Tuning an antibody Fv against redox-active disulfide protein 2

A loop methionine is the most distinctive residue of this site on bacterial redox-active disulfide protein 2. It lies next to an arginine and near a helix carrying a phenylalanine and a lysine.

Target sequence: MEIKILGSGCKNCVNLAANAKEALDNLGVNGEIIKVTDFKEIASYGVMRTPGLVVDGKVVSSGKVLTAKEIAEIIKK

Starting Fv: VH: EVQLQQSGTVLARPGTSVKMSCKASGYTFTSYFIHWVKQRPGQGLEWIGSIVPLNGLTNYKQKFKGKAKLTAVTSASTAYMEVNSLTNEDSAVYYCTRGRFNGPFDYWGQGTLVTVSA VL: DIQMTQTTSSLSASLGDRVTIGCRASQDIDDELNWYQQKPDGAVRLLIYYADKLQSGVPSRFSGSGSGTHFSLTISNLEQEDIGTYFCHQTYDTSQTFGSGTKLEIK

Folding the sequences together gives this model.
């Protein structure tokens, strides 16, 4: 599975990426975490706030740092 | 040099609409958001909304949804705001300003004065 | 909405003074706090972003500090050109908000 973190490398973007990795590890799911930092690419996902979380091509949150538990619940669905 | 040049003073009647402009120069217009800020006489600053010129996405403060409309024409490097159904409460200076996502508003236009009177 | 409180609405000081303007957020906004100066003619400029970072072209006598809910802007060695109104601004929330402003006058 593919998880993208949308943001220019801000503190909250780093935190969200760490939480996403923890969620994958806790579920035992094999997945790739990709950081998207280019302005035009981030905007193309239709978000206006960072960090953004994209799970298998779908934006599931923006402008907040989900916990690993919250991310794990999204991945299970 | 980054500049945001706004259109001139507007004298308007209640119940009409006004459309003001914000022409950008000195940077890549599609690499930033344009934000709009209202200031009534003797009052503080109030965020109205934002537009992403690259793709036309907008976001508005709740009280301005349906009241203000933000647009942009990328070929002209110009953002616009239209305020409808004008009342005395809409008499203000309106600023356009530049930013990105959660970042600061780093360059400001000179403001457009709108005066609404019967 | 996150309320931004500037308790001091106006402040009078002498040339050469050090002044400090406070700003409080109604919730933790980390460091997503900016400071702007509005000159008497209405011109607005960014001074400080992300709580403590000085904008290019702004004199180093301006500095910012704070995180979480309490922030301050300090102007050292006050000059005549520093007359104006100072606003804090949070960008932590989608519905961005400003403080009510602190007007700075020179005696």
């Amino acid at each position: 599975m593919e998880i993208k973190i949308l943001g220019s490398g801000c503190k909250n973007c780093v935190n969200l990426a760490a939480n996403a990795k923890e969620a994958l590890d806790n579920l035992g799911v094999n997945g790739e975490i990709i950081k998207v930092t280019d302005f035009k690419e981030i905007a193309s996902y239709g978000v206006m706030r960072t960090p953004g979380l994209v799970v298998d091509g779908k934006v599931v949150s923006s402008g907040k740092v989900l916990t690993a538990k919250e991310i794990a619940e999204i991945i299970k669905k | 040099e980054v500049q945001l040049q706004q259109s001139g003073t507007v004298l308007a009647r209640p119940g009409t609409s006004v459309k003001m402009s914000c022409k950008a120069s000195g940077y890549t217009f599609t690499s930033y958001f344009i934000h709009w800020v209202k200031q009534r006489p003797g009052q503080g600053l109030e965020w109205i909304g934002s537009i992403v010129p690259l793709n036309g996405l907008t976001n508005y403060k709740q009280k301005f949804k349906g009241k203000a409309k933000l647009t942009a024409v990328t070929s002209a490097s110009t953002a616009y705001m239209e305020v409808n159904s004008l009342t005395n409460e809409d008499s203000a200076v309106y600023y356009c300003t530049r930013g990105r996502f959660n970042g600061p508003f780093d360059y400001w236009g000179q403001g457009t004065l709108v005066t609404v009177s019967a | 909405d996150i309320q931004m409180t500037q308790t001091t609405s106006s402040l009078s000081a002498s040339l050469g003074d050090r002044v400090t303007i406070g700003c409080r957020a109604s919730q933790d906004i980390d460091d997503e706090l900016n400071w702007y100066q509005q000159k008497p003619d209405g011109a607005v400029r960014l001074l400080i972003y992300y709580a403590d970072k000085l904008q290019s072209g702004v004199p180093s006598r301006f500095s910012g500090s704070g995180s979480g809910t309490h922030f301050s802007l300090t102007i050292s060695n006050l000059e005549q050109e520093d007359i104006g109104t100072y606003f804090c601004h949070q960008t932590y929330d989608t519905s961005q908000t400003f403080g009510s402003g602190t007007k700075l006058e020179i005696k």

Numbering runs sequentially along each chain rather than following an antibody scheme. All structures, and all verdicts on whether binding rises, falls or holds, are computed rather than measured.

At the start, heavy-chain residues surround target Met48 and Phe39, while the light chain hydrogen-bonds to target Arg49 and forms a salt bridge with target Lys11. Each variant is compared with the parent, meaning the best design so far.

1. The heavy-chain T58S/F101N variant, modelled in complex with the target, is seemingly a weaker binder. Heavy-chain Phe101, in CDR-H3, lies against target Phe39, Ile42, Met48, Arg49 and Thr50. Asparagine keeps only the Thr50 contact and adds a hydrogen bond to the Met48 backbone, probably a poor trade for so much nonpolar packing. Heavy-chain position 58 only grazes Met48 either way.

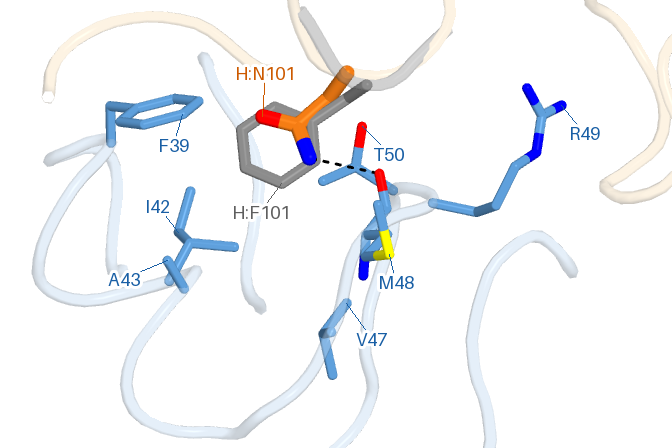
Heavy-chain F101N near target Phe39, Ile42, Met48 and Thr50, with the old side chain gray, the new one orange and target residues blue. Each close-up shows one of several predicted models, with close polar atoms joined by dashes; the text counts only contacts that most of the models share.

2. For heavy-chain F33H with light-chain D93S, predicted affinity falls sharply relative to the parent. The contacts don't explain it: histidine in CDR-H1 still meets target Phe39 and Met48, and the serine keeps the backbone hydrogen bond to target Arg49. A polar ring may simply be a poor match for those greasy neighbours.

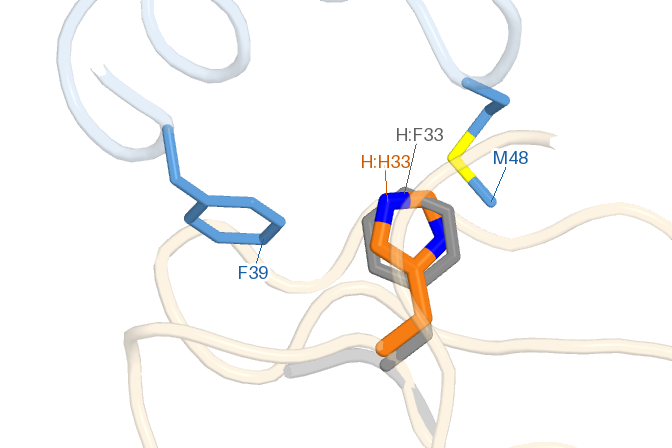
Heavy-chain F33H beside target Phe39 and Met48.

3. In this binder, heavy-chain L54F/F101L is predicted to reduce binding greatly. Heavy-chain Phe54 extends its contact from target Lys40 to Ala43 and Ser44, while heavy-chain Leu101 keeps most of the old ring's partners but not target Arg49. Despite new hydrogen bonds elsewhere, heavy-chain Asn55 loses its bond to target Ala43, and heavy-chain Leu57 leaves target Met48. Either change could be responsible.

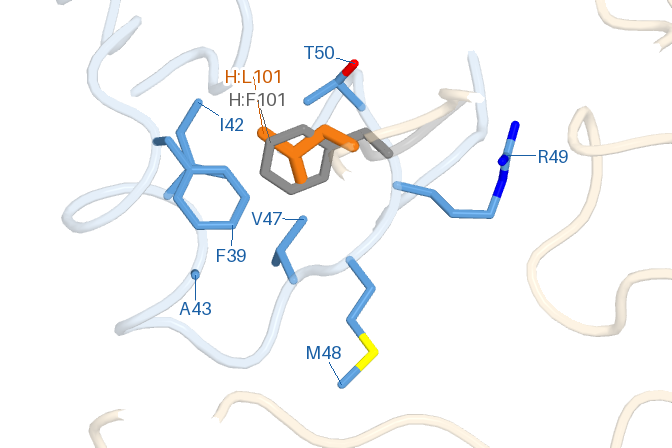
Heavy-chain F101L among target Phe39, Ile42, Met48, Arg49 and Thr50.

4. Modelling suggests that, upon heavy-chain L57N/N102G, the binder loses a great deal of affinity. In the parent, heavy-chain Leu57 covers target Gly46 and Met48, and heavy-chain Asn102 touches target Arg49 and hydrogen-bonds to the Thr50 backbone. The variant cannot be placed reliably, so its contacts are unknown, though it plausibly gives up both a hydrophobic cover and a polar anchor.

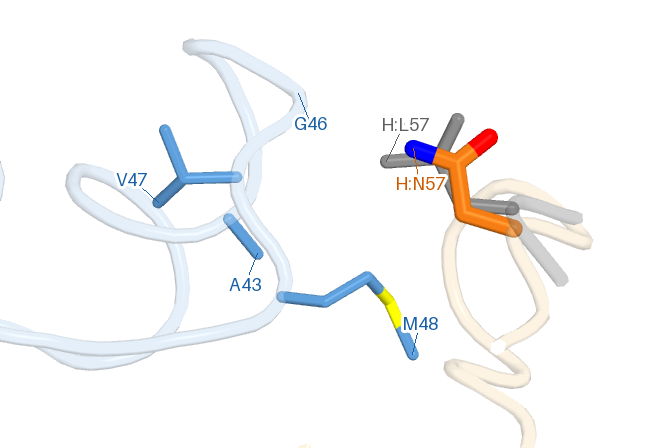
Heavy-chain L57N near target Gly46 and Met48.

5. Under heavy-chain S50T/N102T, the interface is expected to become weaker. Heavy-chain Thr50 makes fuller contact with target Met48 than serine does. Heavy-chain Thr102, however, merely rests against target Thr50, without asparagine's hydrogen bond or Arg49 contact, and light-chain Asp93 also loses its bond to Arg49. These losses may outweigh the gains, which include a bond from light-chain Glu32 to target Asn12.

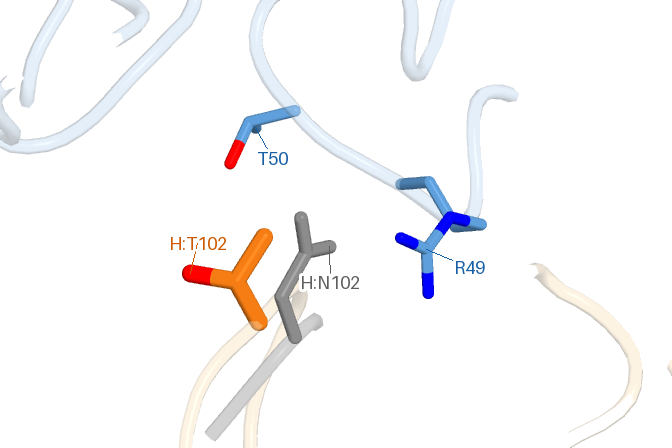
Heavy-chain N102T beside target Arg49 and Thr50.

6. As a result of heavy-chain L57F and light-chain E32Y, computed affinity decreases steeply. The phenylalanine keeps target Gly46 but misses Met48, so a bigger hydrophobe is not automatically a better cover. The tyrosine hydrogen-bonds to target Asn12, which glutamate only brushes, but light-chain Asp30 loses its salt bridge to target Lys11 and light-chain Asp93 its bond to target Arg49.

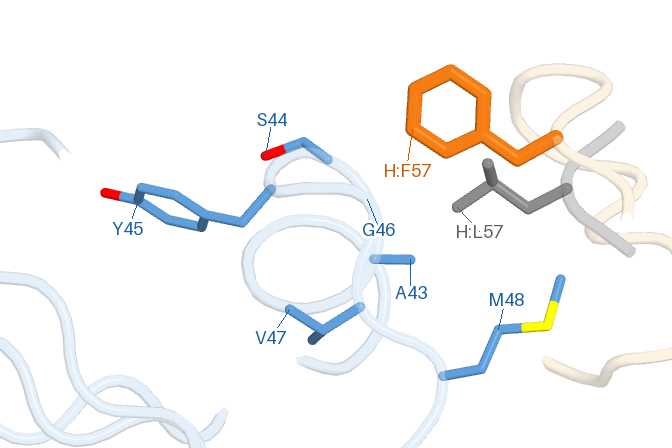
Heavy-chain L57F near target Gly46 and Met48.

7. The variant with heavy-chain T30D and light-chain T91V is seemingly no different as a binder in the model, so the parent stays. The aspartate turns a marginal contact into a salt bridge with target Lys40, and the valine keeps the backbone bond to target Arg49. Lost contacts elsewhere, to target Phe39 and Arg49, may cancel any benefit.

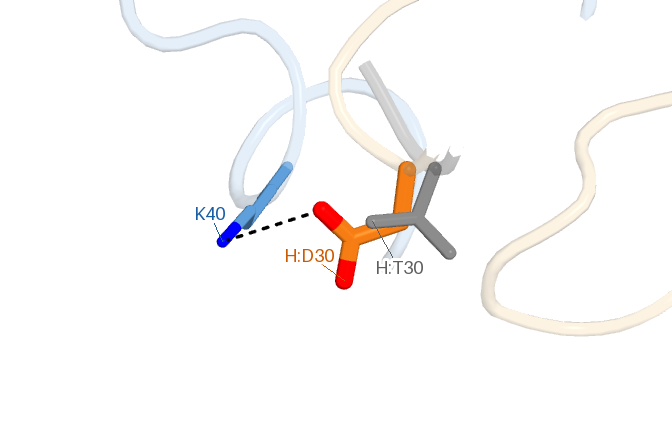
Heavy-chain T30D beside target Lys40.

8. For heavy-chain R100L with light-chain D93W, predicted affinity falls. Leucine lies against target Phe39 just as arginine does. The tryptophan, in CDR-L3, hardly reaches target Arg49 and lacks the backbone hydrogen bond that aspartate makes. A bulky ring may distort this loop, although the two changes cannot be separated.

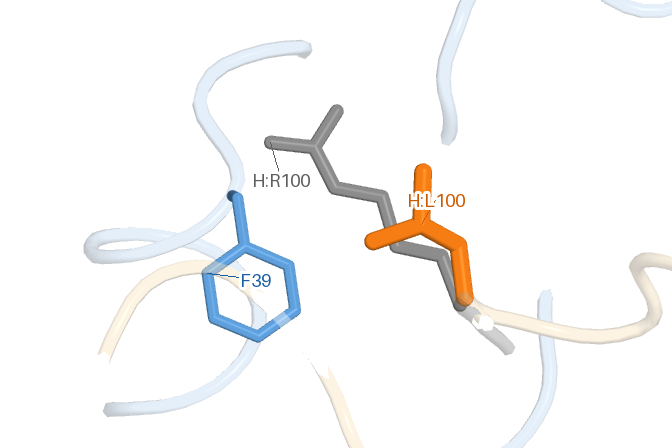
Heavy-chain R100L beside target Phe39.

9. Heavy-chain S50G/L54W is predicted to reduce binding. The tryptophan, in CDR-H2, spreads from target Lys40 onto Phe39 and Ala43, while neighbouring heavy-chain Asn55 loses its bond to the Ala43 backbone. Heavy-chain position 50 stays at the margin of target Met48, but glycine could loosen the start of the loop. The cost may come from either change.

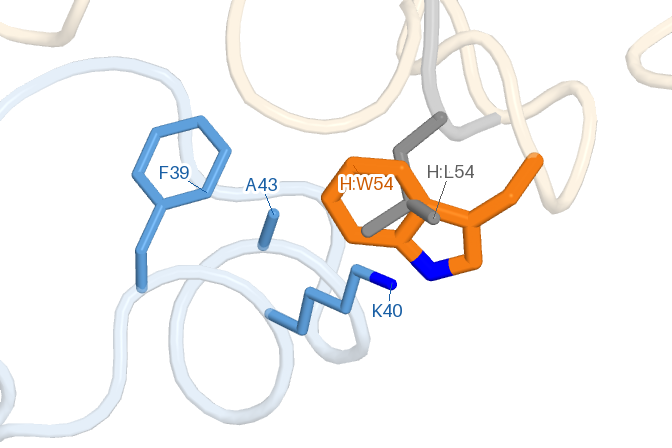
Heavy-chain L54W near target Phe39, Lys40 and Ala43.

10. Modelling suggests that, upon heavy-chain F33L and light-chain Y92E, the binder gains affinity, and this becomes the parent. Leucine keeps target Phe39 but gives up Met48, and glutamate preserves the backbone bond to target Arg49. The surrounding heavy chain repacks: Val52 reaches target Phe39, Phe101 trades target Arg49 for Ala43, Asn102 settles against target Thr50, and Arg100 eases off Phe39. The smaller hydrophobe may let its neighbours fit better.

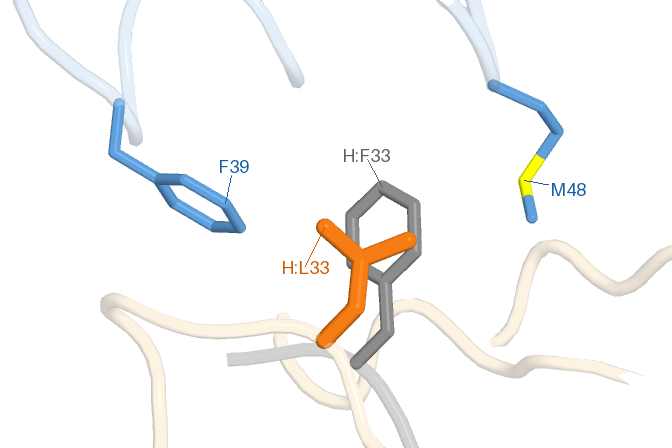
Heavy-chain F33L beside target Phe39 and Met48.

11. Under heavy-chain L33Y/L57I, the interface is expected to become much weaker. The tyrosine looks productive, touching target Phe39, Ala43 and Met48 and bonding to the Val47 backbone. Yet heavy-chain Ile57 and Phe101 both lose Met48, and heavy-chain Val52 loses Phe39. Tyrosine may crowd its neighbours out, or isoleucine may be the wrong shape to cover the methionine.

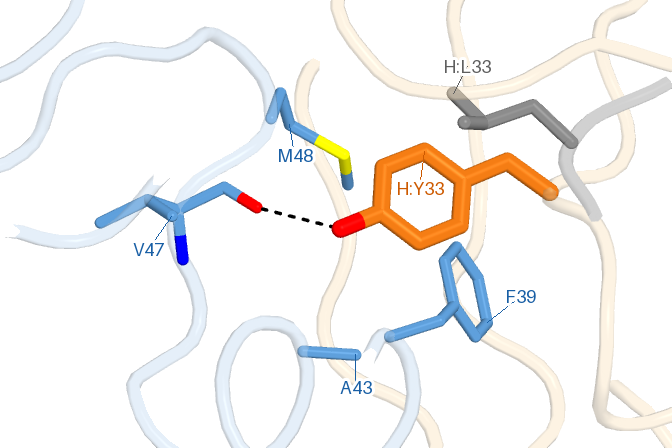
Heavy-chain L33Y near target Phe39, Ala43, Val47 and Met48.

12. As a result of heavy-chain L33A/R100L, computed affinity decreases sharply. Alanine scarcely reaches target Phe39, probably leaving a gap where leucine sat. Heavy-chain Leu100 meets Phe39 more fully than the parent's arginine, and the light chain picks up target Cys10 and Lys11, but these additions apparently do not compensate.

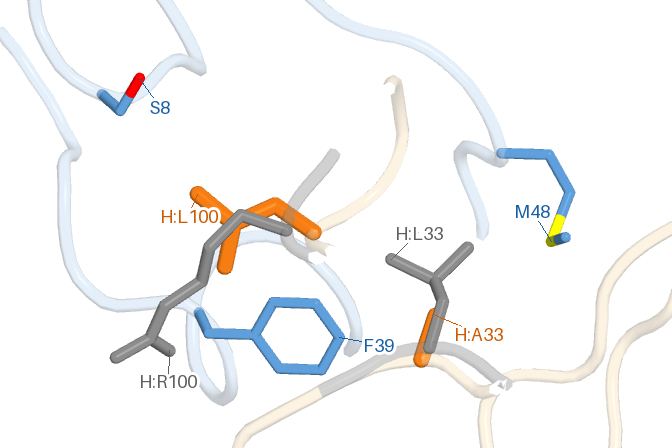
Heavy-chain L33A/R100L near target Phe39 and Met48.

13. The heavy-chain L33G/R100S variant, modelled with the target, is seemingly a far weaker binder. Now neither position makes more than glancing contact with target Phe39, and heavy-chain Asn102 again loses its packing against target Thr50. Together with variant 12, this suggests that heavy-chain position 33 needs enough bulk to reach the ring.

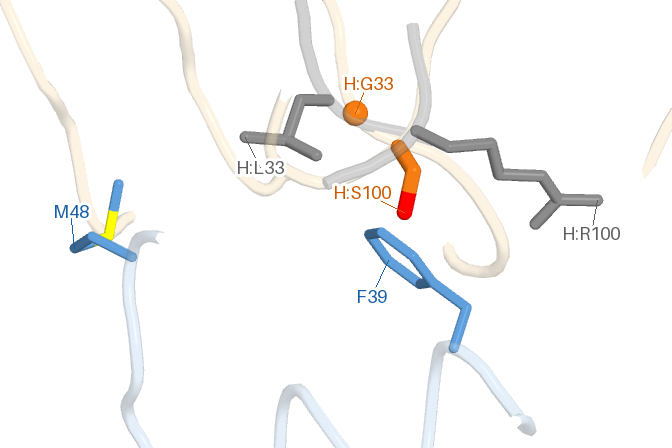
Heavy-chain L33G/R100S near target Phe39 and Met48.

14. For light-chain T91V/D93S, predicted affinity stays level, and the parent is kept. Both positions still bond to target Arg49 through their backbones, which probably explains why modest side-chain swaps are tolerated. It also points to heavy-chain His33 as the likelier problem in variant 2, although the parent differs.

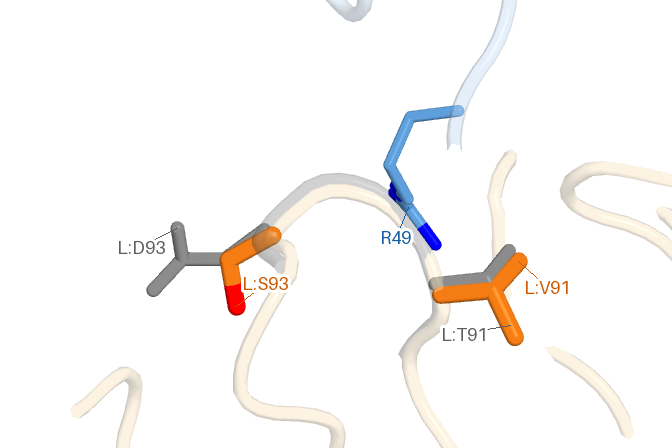
Light-chain T91V/D93S beside target Arg49.

15. Heavy-chain N55V/T58Y is predicted to leave binding essentially unaltered and is not carried forward. Valine replaces the hydrogen bond to the target Ala43 backbone with nonpolar contact on the same residue, while tyrosine remains peripheral to target Met48. That bond therefore looks replaceable, so its loss alone may not explain variants 3 and 9.

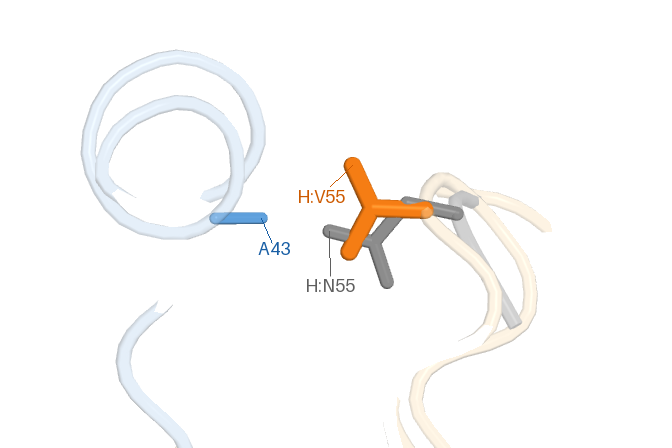
Heavy-chain N55V beside target Ala43.

16. Modelling suggests that, upon heavy-chain F101V and light-chain D93W, the binder loses much of its affinity. No trustworthy arrangement of the complex emerges. Valine is probably too short to span target Phe39, Ile42, Ala43, Met48 and Thr50 as phenylalanine does, but the tryptophan, also present in variant 8, may share the blame.

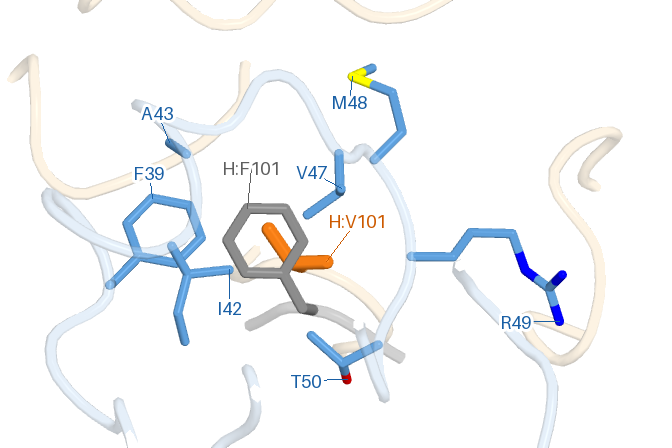
Heavy-chain F101V near target Phe39, Ile42, Ala43, Met48 and Thr50.

17. Under heavy-chain Y32R/N102S, the interface is expected to become neither stronger nor weaker, so the parent stands. Heavy-chain position 32 only skims target Phe39 either way. Serine loses asparagine's packing but still hydrogen-bonds to target Thr50, and heavy-chain Phe101 adds a backbone bond there. Given the threonine in variant 5, which makes no such bond, bonding may matter more here than size.

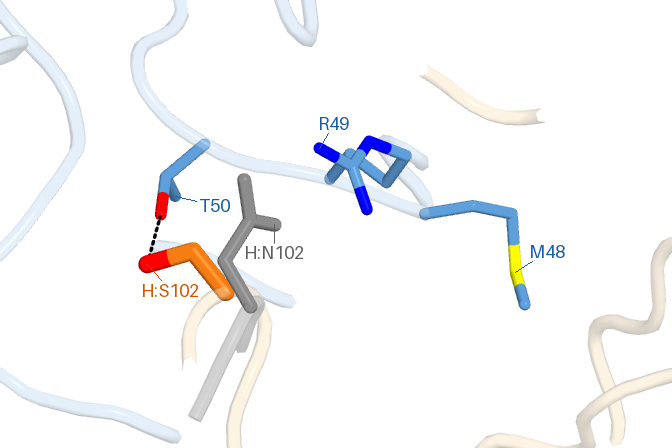
Heavy-chain N102S near target Arg49 and Thr50.

18. As a result of heavy-chain L54W and light-chain E92Y, computed affinity increases, and both are kept. The restored tyrosine retains the backbone bond to target Arg49. Unlike in variant 9, tryptophan stays on target Lys40 alone, where its ring suits the long, positively charged side chain. Heavy-chain Thr30 gains a hydrogen bond to Lys40, and light-chain Asp31 a salt bridge with target Lys11. Neither change can take sole credit.

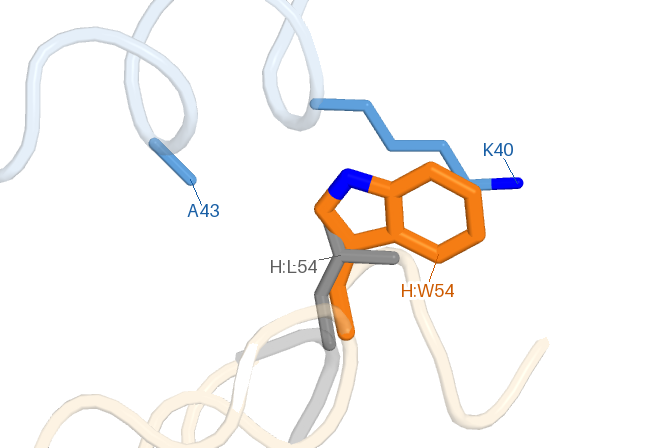
Heavy-chain L54W beside target Lys40 and Ala43.

Variant 18 is the best design overall, with a confidently modelled interface and better predicted binding than the start. With light-chain Tyr92 restored, its only net changes are heavy-chain F33L/L54W.

Final Fv: VH: EVQLQQSGTVLARPGTSVKMSCKASGYTFTSYLIHWVKQRPGQGLEWIGSIVPWNGLTNYKQKFKGKAKLTAVTSASTAYMEVNSLTNEDSAVYYCTRGRFNGPFDYWGQGTLVTVSA VL: DIQMTQTTSSLSASLGDRVTIGCRASQDIDDELNWYQQKPDGAVRLLIYYADKLQSGVPSRFSGSGSGTHFSLTISNLEQEDIGTYFCHQTYDTSQTFGSGTKLEIK

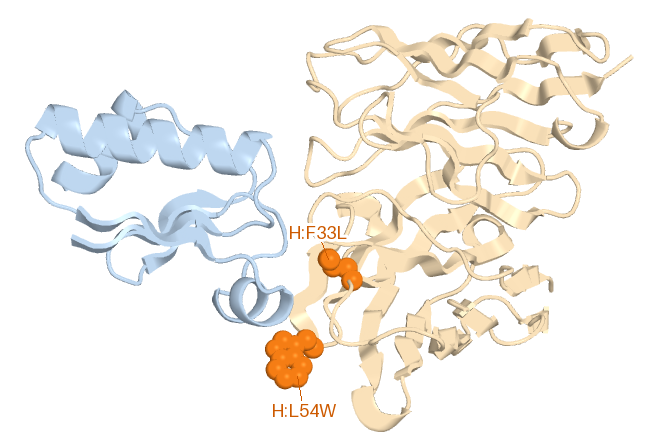
The final complex, with the target pale blue, the binder pale orange and side chains that differ from the start as orange spheres.

So what does this target want? Since changes come in pairs, these preferences are inferences, but the predictions favor well-fitted hydrophobic packing around target Phe39 and Met48. On the heavy chain, that means phenylalanine at 101, leucine at 57 and a medium aliphatic side chain, leucine, at 33. Heavy-chain position 102 does best with asparagine or serine bonding to target Thr50. Tryptophan at heavy-chain 54 can suit target Lys40, depending on its surroundings.

On the light chain, the predictions favor a CDR-L3 backbone that holds target Arg49, with some side-chain freedom at 91 to 93, and aspartates at 30 and 31 facing target Lys11.

They argue against shrinking heavy-chain Phe101, replacing heavy-chain Leu57, putting tiny or polar aromatic residues at heavy-chain 33, and placing tryptophan at light-chain 93. Be wary, too, of any new contact that comes at the expense of its neighbours' packing.